The target is the copper chaperone CopZ from Bacteroidota.

Target sequence: MIEVFKTNVENSKQAAALLYLLQDQLPSAEINFDLEDCDNILRVKGNYFCPSNIIQTLADYGFECSVLVQ

Starting binder sequence: SEEEEIERILEEMARILEEEMAELERMMEELVREGEVYVYPEGEELIVEGENPYLVSFYRYLADRHTYLKEQLYPVLKPLREIRRRLEAQQ

Predicted structure:
Amino acid sequence: MIEVFKTNVENSKQAAALLYLLQDQLPSAEINFDLEDCDNILRVKGNYFCPSNIIQTLADYGFECSVLVQ
Amino acid sequence: SEEEEIERILEEMARILEEEMAELERMMEELVREGEVYVYPEGEELIVEGENPYLVSFYRYLADRHTYLKEQLYPVLKPLREIRRRLEAQQ
């Protein structure tokens, strides 16, 4: 399973902090940011995860997050 | 222009990938709907169960193929979005 999210994460320090939180929630997943992408992409690959939980985690810390479409 | 032609090529590549992904989704949904497999999450695992082991394995194959195609889709969408932004900025 893989999902790609558009975010408003602004810099690598914010991304690093969120990665620690997300990796703790999803110990087996491969998680990375691409901040060079104009949509500040968050990529999650794993066997199973709930995309809405990821969206909620970012929202809890004040970040926008939605599934990348098109 | 050359960028407009590249944009159309990338759009077509994305459509091909998306159509194949949609077909895989329909096949997986049909296996569930017909009762051939029962699918539920358990932690970070998606459990697939059924009386026919070949259809259980087929469901897993479809899911793996779908993941692979989605991994190929992002490398197409990234340059496509970049080109679109440049073309919009020219006008």
């Amino acid at each position: 399973m893989i999902e790609v999210f558009k975010t408003n994460v602004e810099n690598s320090k914010q991304a690093a902090a969120l990665l620690y939180l997300l990796q703790d929630q999803l110990p087996s997943a491969e998680i990375n940011f691409d901040l060079e992408d104009c949509d500040n992409i968050l990529r999650v690959k794993g066997n199973y995860f709930c995309p809405s939980n990821i969206i909620q985690t970012l929202a809890d810390y004040g970040f926008e997050c939605s599934v990348l479409v098109q | 222009s050359e960028e407009e032609e590249i944009e159309r090529i990338l759009e077509e590549m994305a459509r091909i990938l998306e159509e194949e992904m949609a077909e895989l989704e329909r096949m997986m949904e049909e296996l569930v709907r017909e009762g051939e497999v029962y699918v539920y999450p358990e932690g970070e695992e998606l459990i697939v169960e059924g009386e026919n082991p070949y259809l259980v394995s087929f469901y897993r194959y479809l899911a793996d193929r779908h993941t692979y195609l989605k991994e190929q889709l992002y490398p197409v969408l990234k340059p496509l979005r970049e080109i679109r932004r440049r073309l919009e900025a020219q006008q």

All structures here are computed models, and every effect on binding is a prediction rather than a measurement.

## Design 1: E45S, L46E, R81Y

In the starting binder, the initial baseline, strand residues E45 and L46 respectively hydrogen-bond to target N47 and pack against target Y48. R81, in the second helix, forms salt bridges with target D37 and D39 and lies against L68. The triple variant is predicted to lose much of its affinity, and no reliable complex emerges. Losing a nonpolar contact and a positive charge beside two carboxylates could both matter, but the effects cannot be separated.

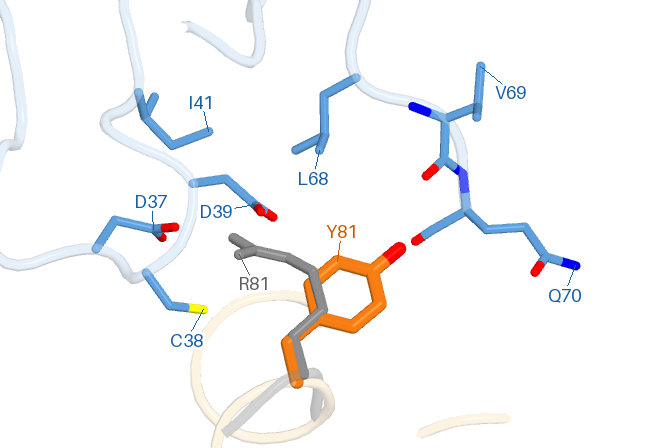
R81Y laid onto the baseline pose near target D37, D39 and L68, with the old side chain gray, the new one orange and target residues blue. Only one of the repeated predictions is pictured each time, with dashes for its possible hydrogen bonds; some don't hold up in repeat predictions, and the text doesn't count them.

## Design 2: E44T, T67M, R81S

Binder loop residue E44 packs against target L26 and S28, hydrogen-bonds to S28 and pairs its backbone with Y48. T67, in the second helix, touches target M1 and I2 and hydrogen-bonds to the M1 backbone, while R81 bridges the two aspartates. Predicted affinity is greatly diminished versus the baseline. The binding mode becomes uncertain, possibly because threonine and serine lack the reach and charge of the residues they replace, and methionine has no hydroxyl.

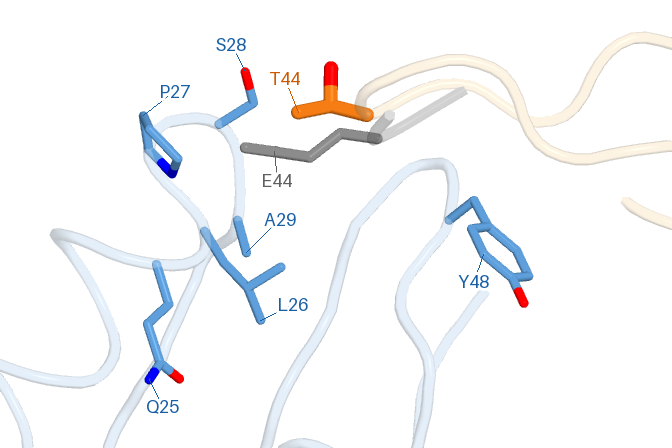
E44T laid onto the baseline pose near target L26, S28 and Y48.

## Design 3: E44K, T67F, E71Y

Binder E44 and T67 meet the target's S28 loop and N-terminus, respectively. E71, in the second helix, packs against target I2 and K45 and forms salt bridges with R43 and K45. The variant's affinity is estimated to be far lower than the baseline's, with no dependable pose. Charge reversal at 44, added bulk at 67 and lost charge at 71 are all plausible causes.

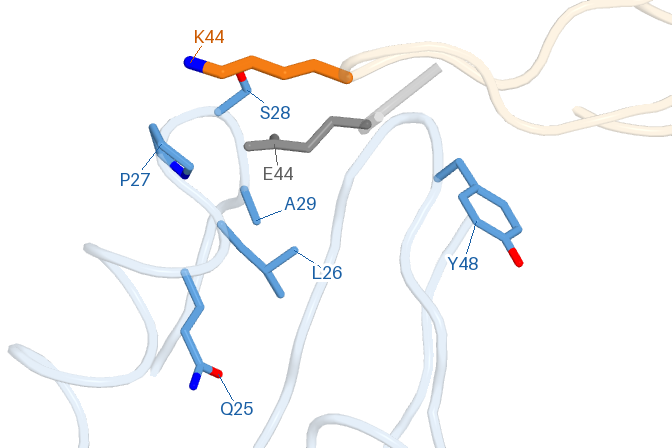
E44K laid onto the baseline pose near target L26, S28 and Y48.

## Design 4: Y74F

Binder Y74, in the second helix, rests on target V4, I41 and L68 and hydrogen-bonds to D34 and D37. With phenylalanine here, the binder is predicted to bind much more weakly and cannot be placed with confidence. Only the hydroxyl is removed, which suggests that the site needs a polar group as well as a ring.

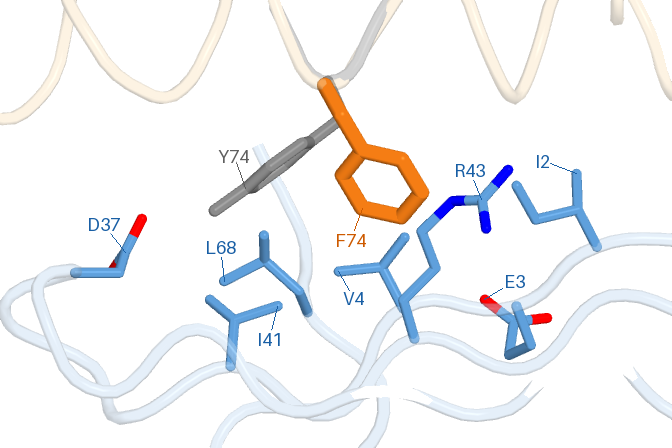
Y74F laid onto the baseline pose near target V4, D37, I41 and L68.

## Design 5: E36L

Binder E36 lies in a loop and makes no persistent contact with the target. Predicted binding falls sharply with leucine, and the complex loses its defined pose. Interface contacts do not explain this result.

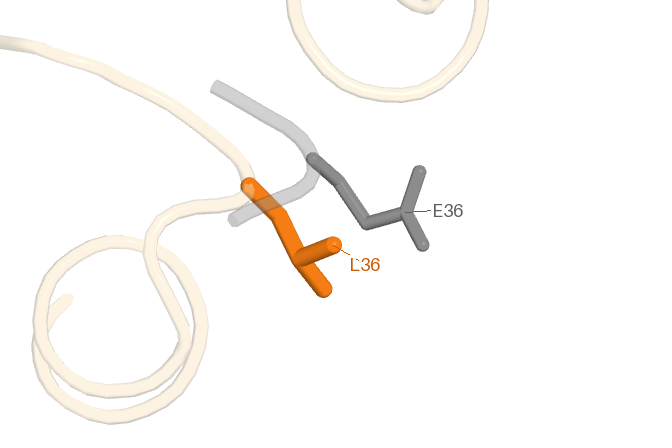
E36L, with no target residue close enough to be drawn.

## Design 6: P75A

Binder P75 follows Y74 in the second helix and has no steady target contact. Alanine is expected to weaken the complex, and the pose is again uncertain. Alanine usually suits a helix better than proline, so neither helix propensity nor contacts account for the decline.

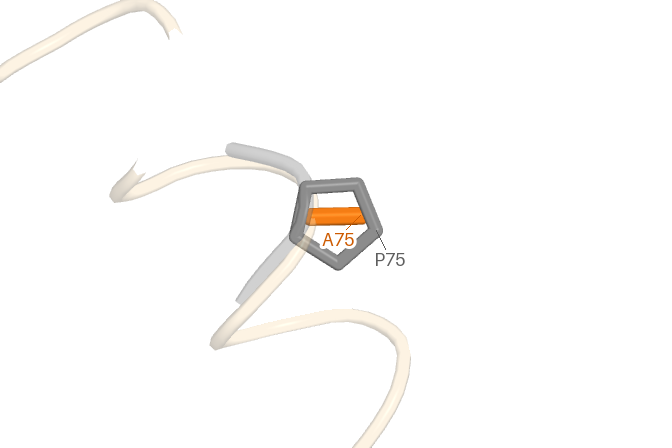
P75A laid onto the baseline pose, with no target residue close enough to be drawn.

## Design 7: Y74V

This substitution returns to the binder tyrosine that covers target V4, I41 and L68 and bonds to D34 and D37. The variant suffers a large predicted loss of affinity and has no reliable pose. Valine, like phenylalanine, lacks the hydroxyl, and it probably also falls short of the nonpolar patch. The starting binder remains the baseline.

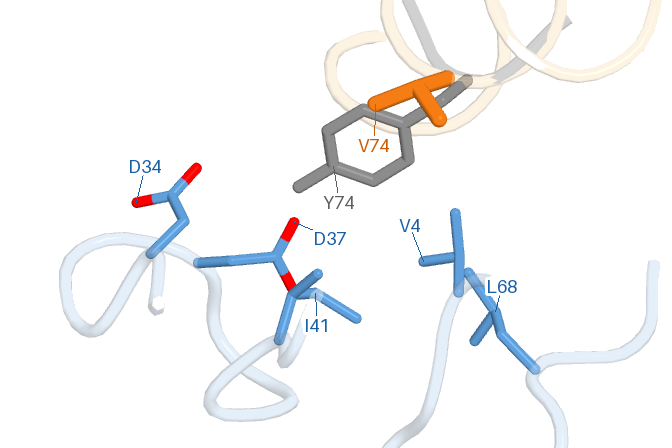
Y74V laid onto the baseline pose near target V4, D34, D37, I41 and L68.

## Design 8: I9E

Binder I9 sits in the first helix, without lasting contact with the target. Computed affinity is greatly improved over the baseline, and I9E is carried forward. E9 also stays off the interface, but binder E44 gains a hydrogen bond to the backbone of target A29. The benefit is presumably indirect, perhaps because a polar side chain better suits this part of the binder's fold.

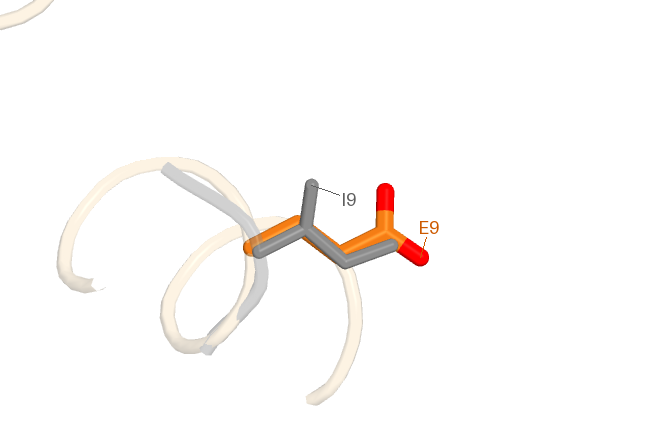
I9E, with no target residue close enough to be drawn.

## Design 9: I6R

Binder I6, about a turn from position 9, likewise has no steady target contact. The variant's affinity is estimated to be higher than the baseline's, so I6R joins I9E. R6 adds no contact that would explain the gain. Since opposite charges help at positions 6 and 9, replacing a hydrophobic side chain may matter more than the sign of the charge.

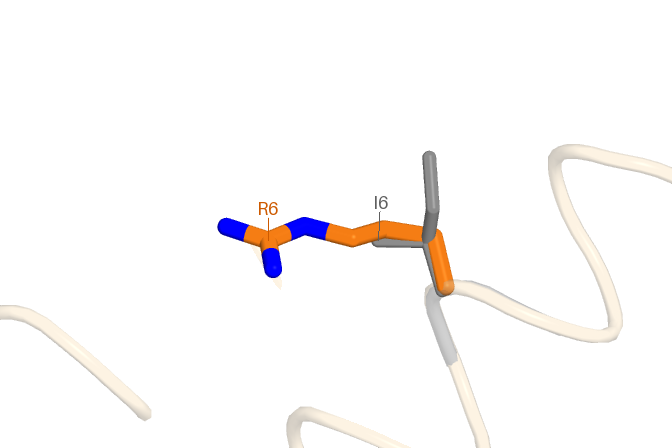
I6R, with no target residue close enough to be drawn.

## Design 10: E5A

Binder E5 is another first-helix residue that does not engage the target. With alanine in its place, the binder is predicted to bind about as well as the baseline. A5 also stays clear of the target, and the carboxylate appears dispensable. The substitution is not kept.

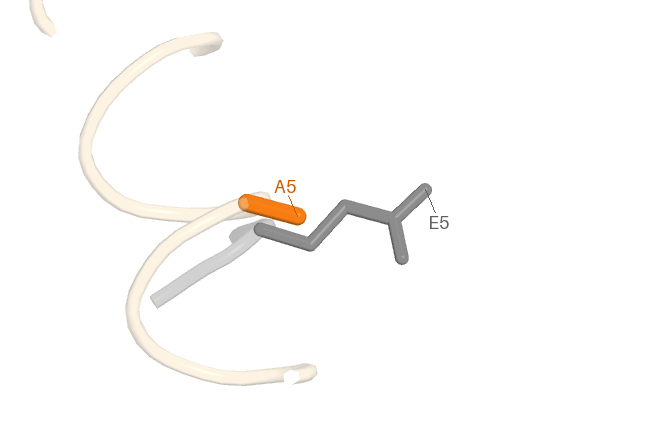
E5A, with no target residue close enough to be drawn.

## Design 11: I16E, E36L, P75A

None of the replaced binder residues, I16 in the first helix, loop residue E36 or P75, steadily touches the target. Predicted binding rises, and all three substitutions enter the baseline.

The new side chains remain off the interface. Binder Y74, however, gains a hydrogen bond to target E3 and packing against V69, and binder K78 exchanges packing on target D37 for a salt bridge. E36L and P75A each scored against binding when modeled alone in the starting binder, so their effects may depend on the surrounding sequence, or I16E may outweigh them. No single substitution can be credited.

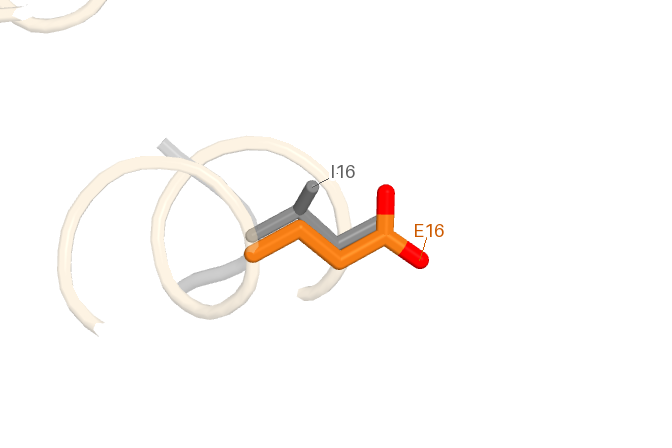
I16E, with no target residue close enough to be drawn.

## Design 12: K70Y, E71Y, Y74W

Binder K70 packs against target I2, hydrogen-bonds to its backbone and forms a salt bridge with E3. Binder E71 pairs with target R43 and K45, while binder Y74 now bonds to target E3 and rests on V4, L68 and V69. These substitutions are expected to weaken the complex severely, leaving no well-defined pose. Two complementary charges and the hydroxyl at 74 disappear together, and the added bulk may crowd the target's strands.

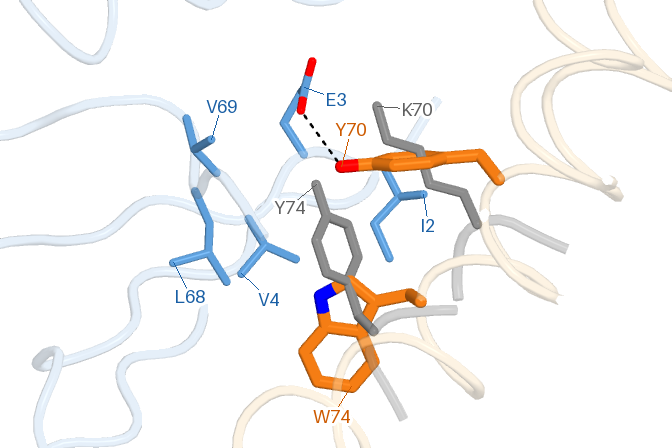
Y74W and K70Y near target I2, E3, V4, L68 and V69.

## Design 13: K78L

Binder K78, in the second helix, forms salt bridges with target D34 and D37. The leucine variant loses predicted affinity and is set aside. L78 packs against target I41 and L68, but binder R81 loses its contact with L68, and binder E82 lies close to the like-charged target D37. Nonpolar packing apparently does not make up for the missing positive charge at this acidic patch.

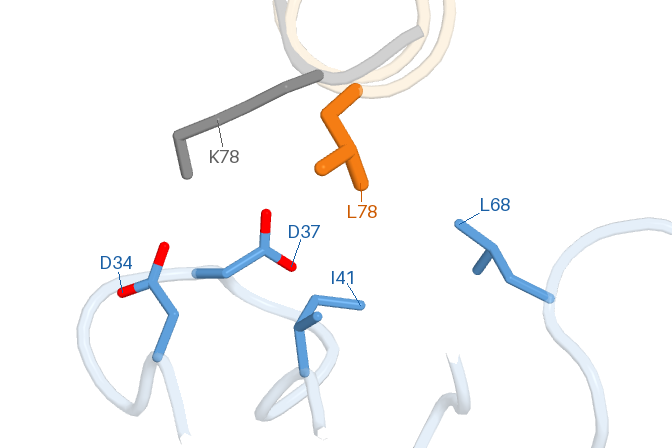
K78L near target D34, D37, I41 and L68.

## Design 14: E44P, K78M, R85Y

Binder E44 holds the target's L26, S28 and A29, K78 pairs with target D34 and D37, and R85, late in the second helix, packs against target C38. Modeled affinity is greatly diminished versus the baseline.

P44 retains only the backbone bond to target Y48. M78 touches target I41 but forms no salt bridge, and binder E82 again approaches D37. Y85 packs against target C38 and D39 and hydrogen-bonds to D39. Binder P41, L46 and T67 also lose contacts with target Y48, N47 and I2, respectively. The losses around 44 and 78 probably outweigh any gain at 85, though R85Y is not tested alone.

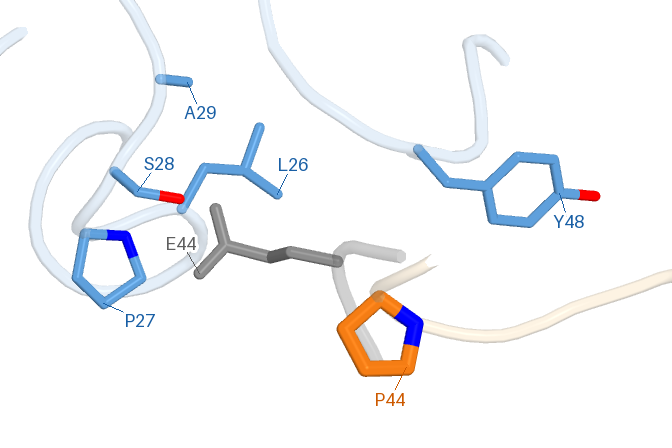
E44P near target L26, S28, A29 and Y48.

## Design 15: T67S, E71Y, R81H

Binder T67 contacts target M1 and I2, E71 pairs with target R43 and K45, and R81 pairs with target D37 and D39. The variant's affinity is estimated to be far below the baseline's, and its placement is unresolved. Serine offers less packing surface, while tyrosine and mostly neutral histidine are unlikely to sustain the salt bridges. Each change may contribute.

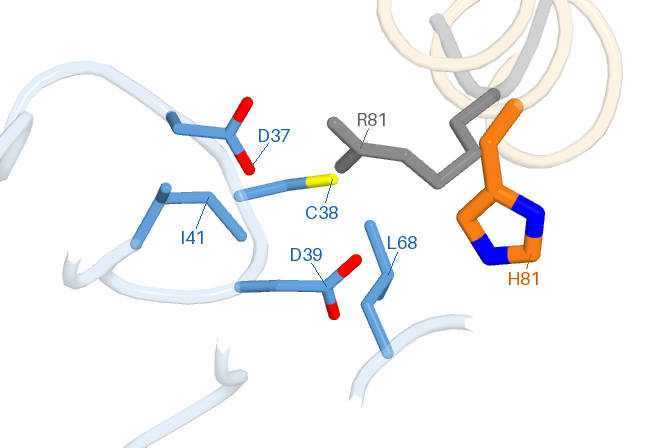
R81H laid onto the baseline pose near target D37, D39 and L68.

## Design 16: R81Y

Here the binder arginine that reaches target D37, D39 and L68 is replaced alone. The result is predicted to be a much weaker binder, without a reliable pose. Tyrosine could supply packing but no charge, so the salt bridges are the likely requirement, consistent with the designs containing serine or histidine at 81.

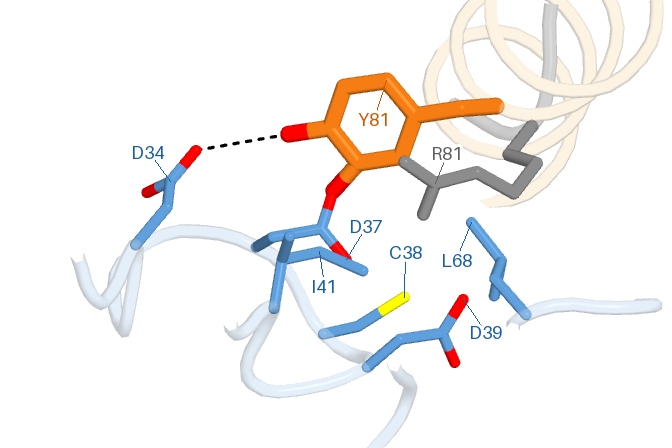
R81Y near target D37, D39 and L68.

## Design 17: E44Y

Binder E44 packs against target L26 and S28 and hydrogen-bonds to S28, A29 and Y48. Predicted binding declines with tyrosine. Y44 keeps the backbone pairing with target Y48 and packs against P27, but the S28 and A29 bonds are gone. A carboxylate probably suits this loop's hydrogen-bond donors better, in keeping with the threonine, lysine and proline designs.

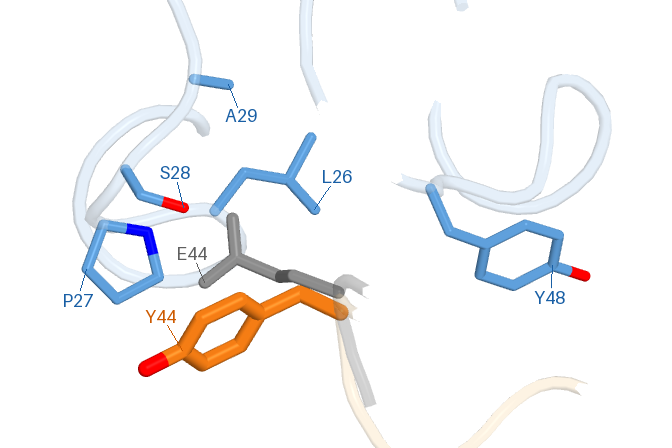
E44Y near target L26, P27, S28, A29 and Y48.

## Design 18: E45K, E71M, L77F

Binder E45 now only grazes target N47 and Y48, and L77, in the second helix, only brushes target V69. Binder E71 packs against target I2 and K45 and pairs with R43 and K45. The combination is expected to weaken the complex and is not kept.

K45 of the binder remains peripheral, F77 packs against target Q70, and binder Y74 loses contact with target V69. M71 preserves the packing but not the salt bridges. That loss is a plausible cause, as in the E71Y designs, although position 71 is never changed alone.

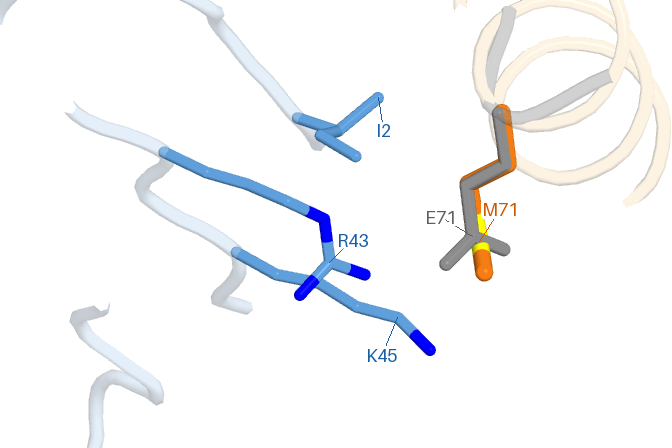
E71M near target I2, R43 and K45.

## Final design and target preferences

The best binder is design 11, carrying I6R, I9E, I16E, E36L and P75A. It has a confidently modeled interface and is predicted to bind far better than the starting binder.

Final binder sequence: SEEEERERELEEMARELEEEMAELERMMEELVREGLVYVYPEGEELIVEGENPYLVSFYRYLADRHTYLKEQLYAVLKPLREIRRRLEAQQ

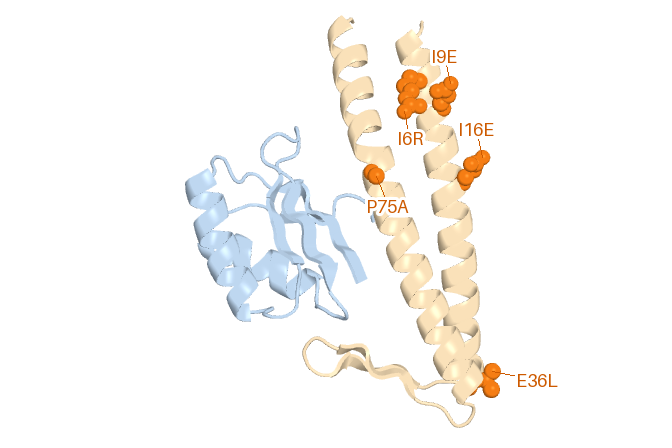
The final complex, with the target pale blue, the binder pale orange and side chains that differ from the start as orange spheres.

The predictions favor a binder helix that matches the target's charges around a small nonpolar patch. Single substitutions support tyrosine at binder position 74, with its ring on target V4, L68 and V69 and its hydroxyl available for hydrogen bonding. They also support lysine at 78 and arginine at 81, facing target D34, D37 and D39. Beside the helix, glutamate is favored at 44 to bond with target S28 and A29.

Evidence is less direct for a small hydroxyl-bearing residue at 67 against target M1 and I2, a positive charge at 70 for target E3, and a negative charge at 71 for target R43 and K45. Binder P41 and L46 provide nonpolar packing on target Y48, and binder R85 rests on target C38.

The models disfavor removing the hydroxyl at 74 or trading charged contacts for aromatic or aliphatic packing. All retained substitutions lie outside the direct contacts, with the clearest predicted gains coming from charged replacements for isoleucines in the binder's first helix.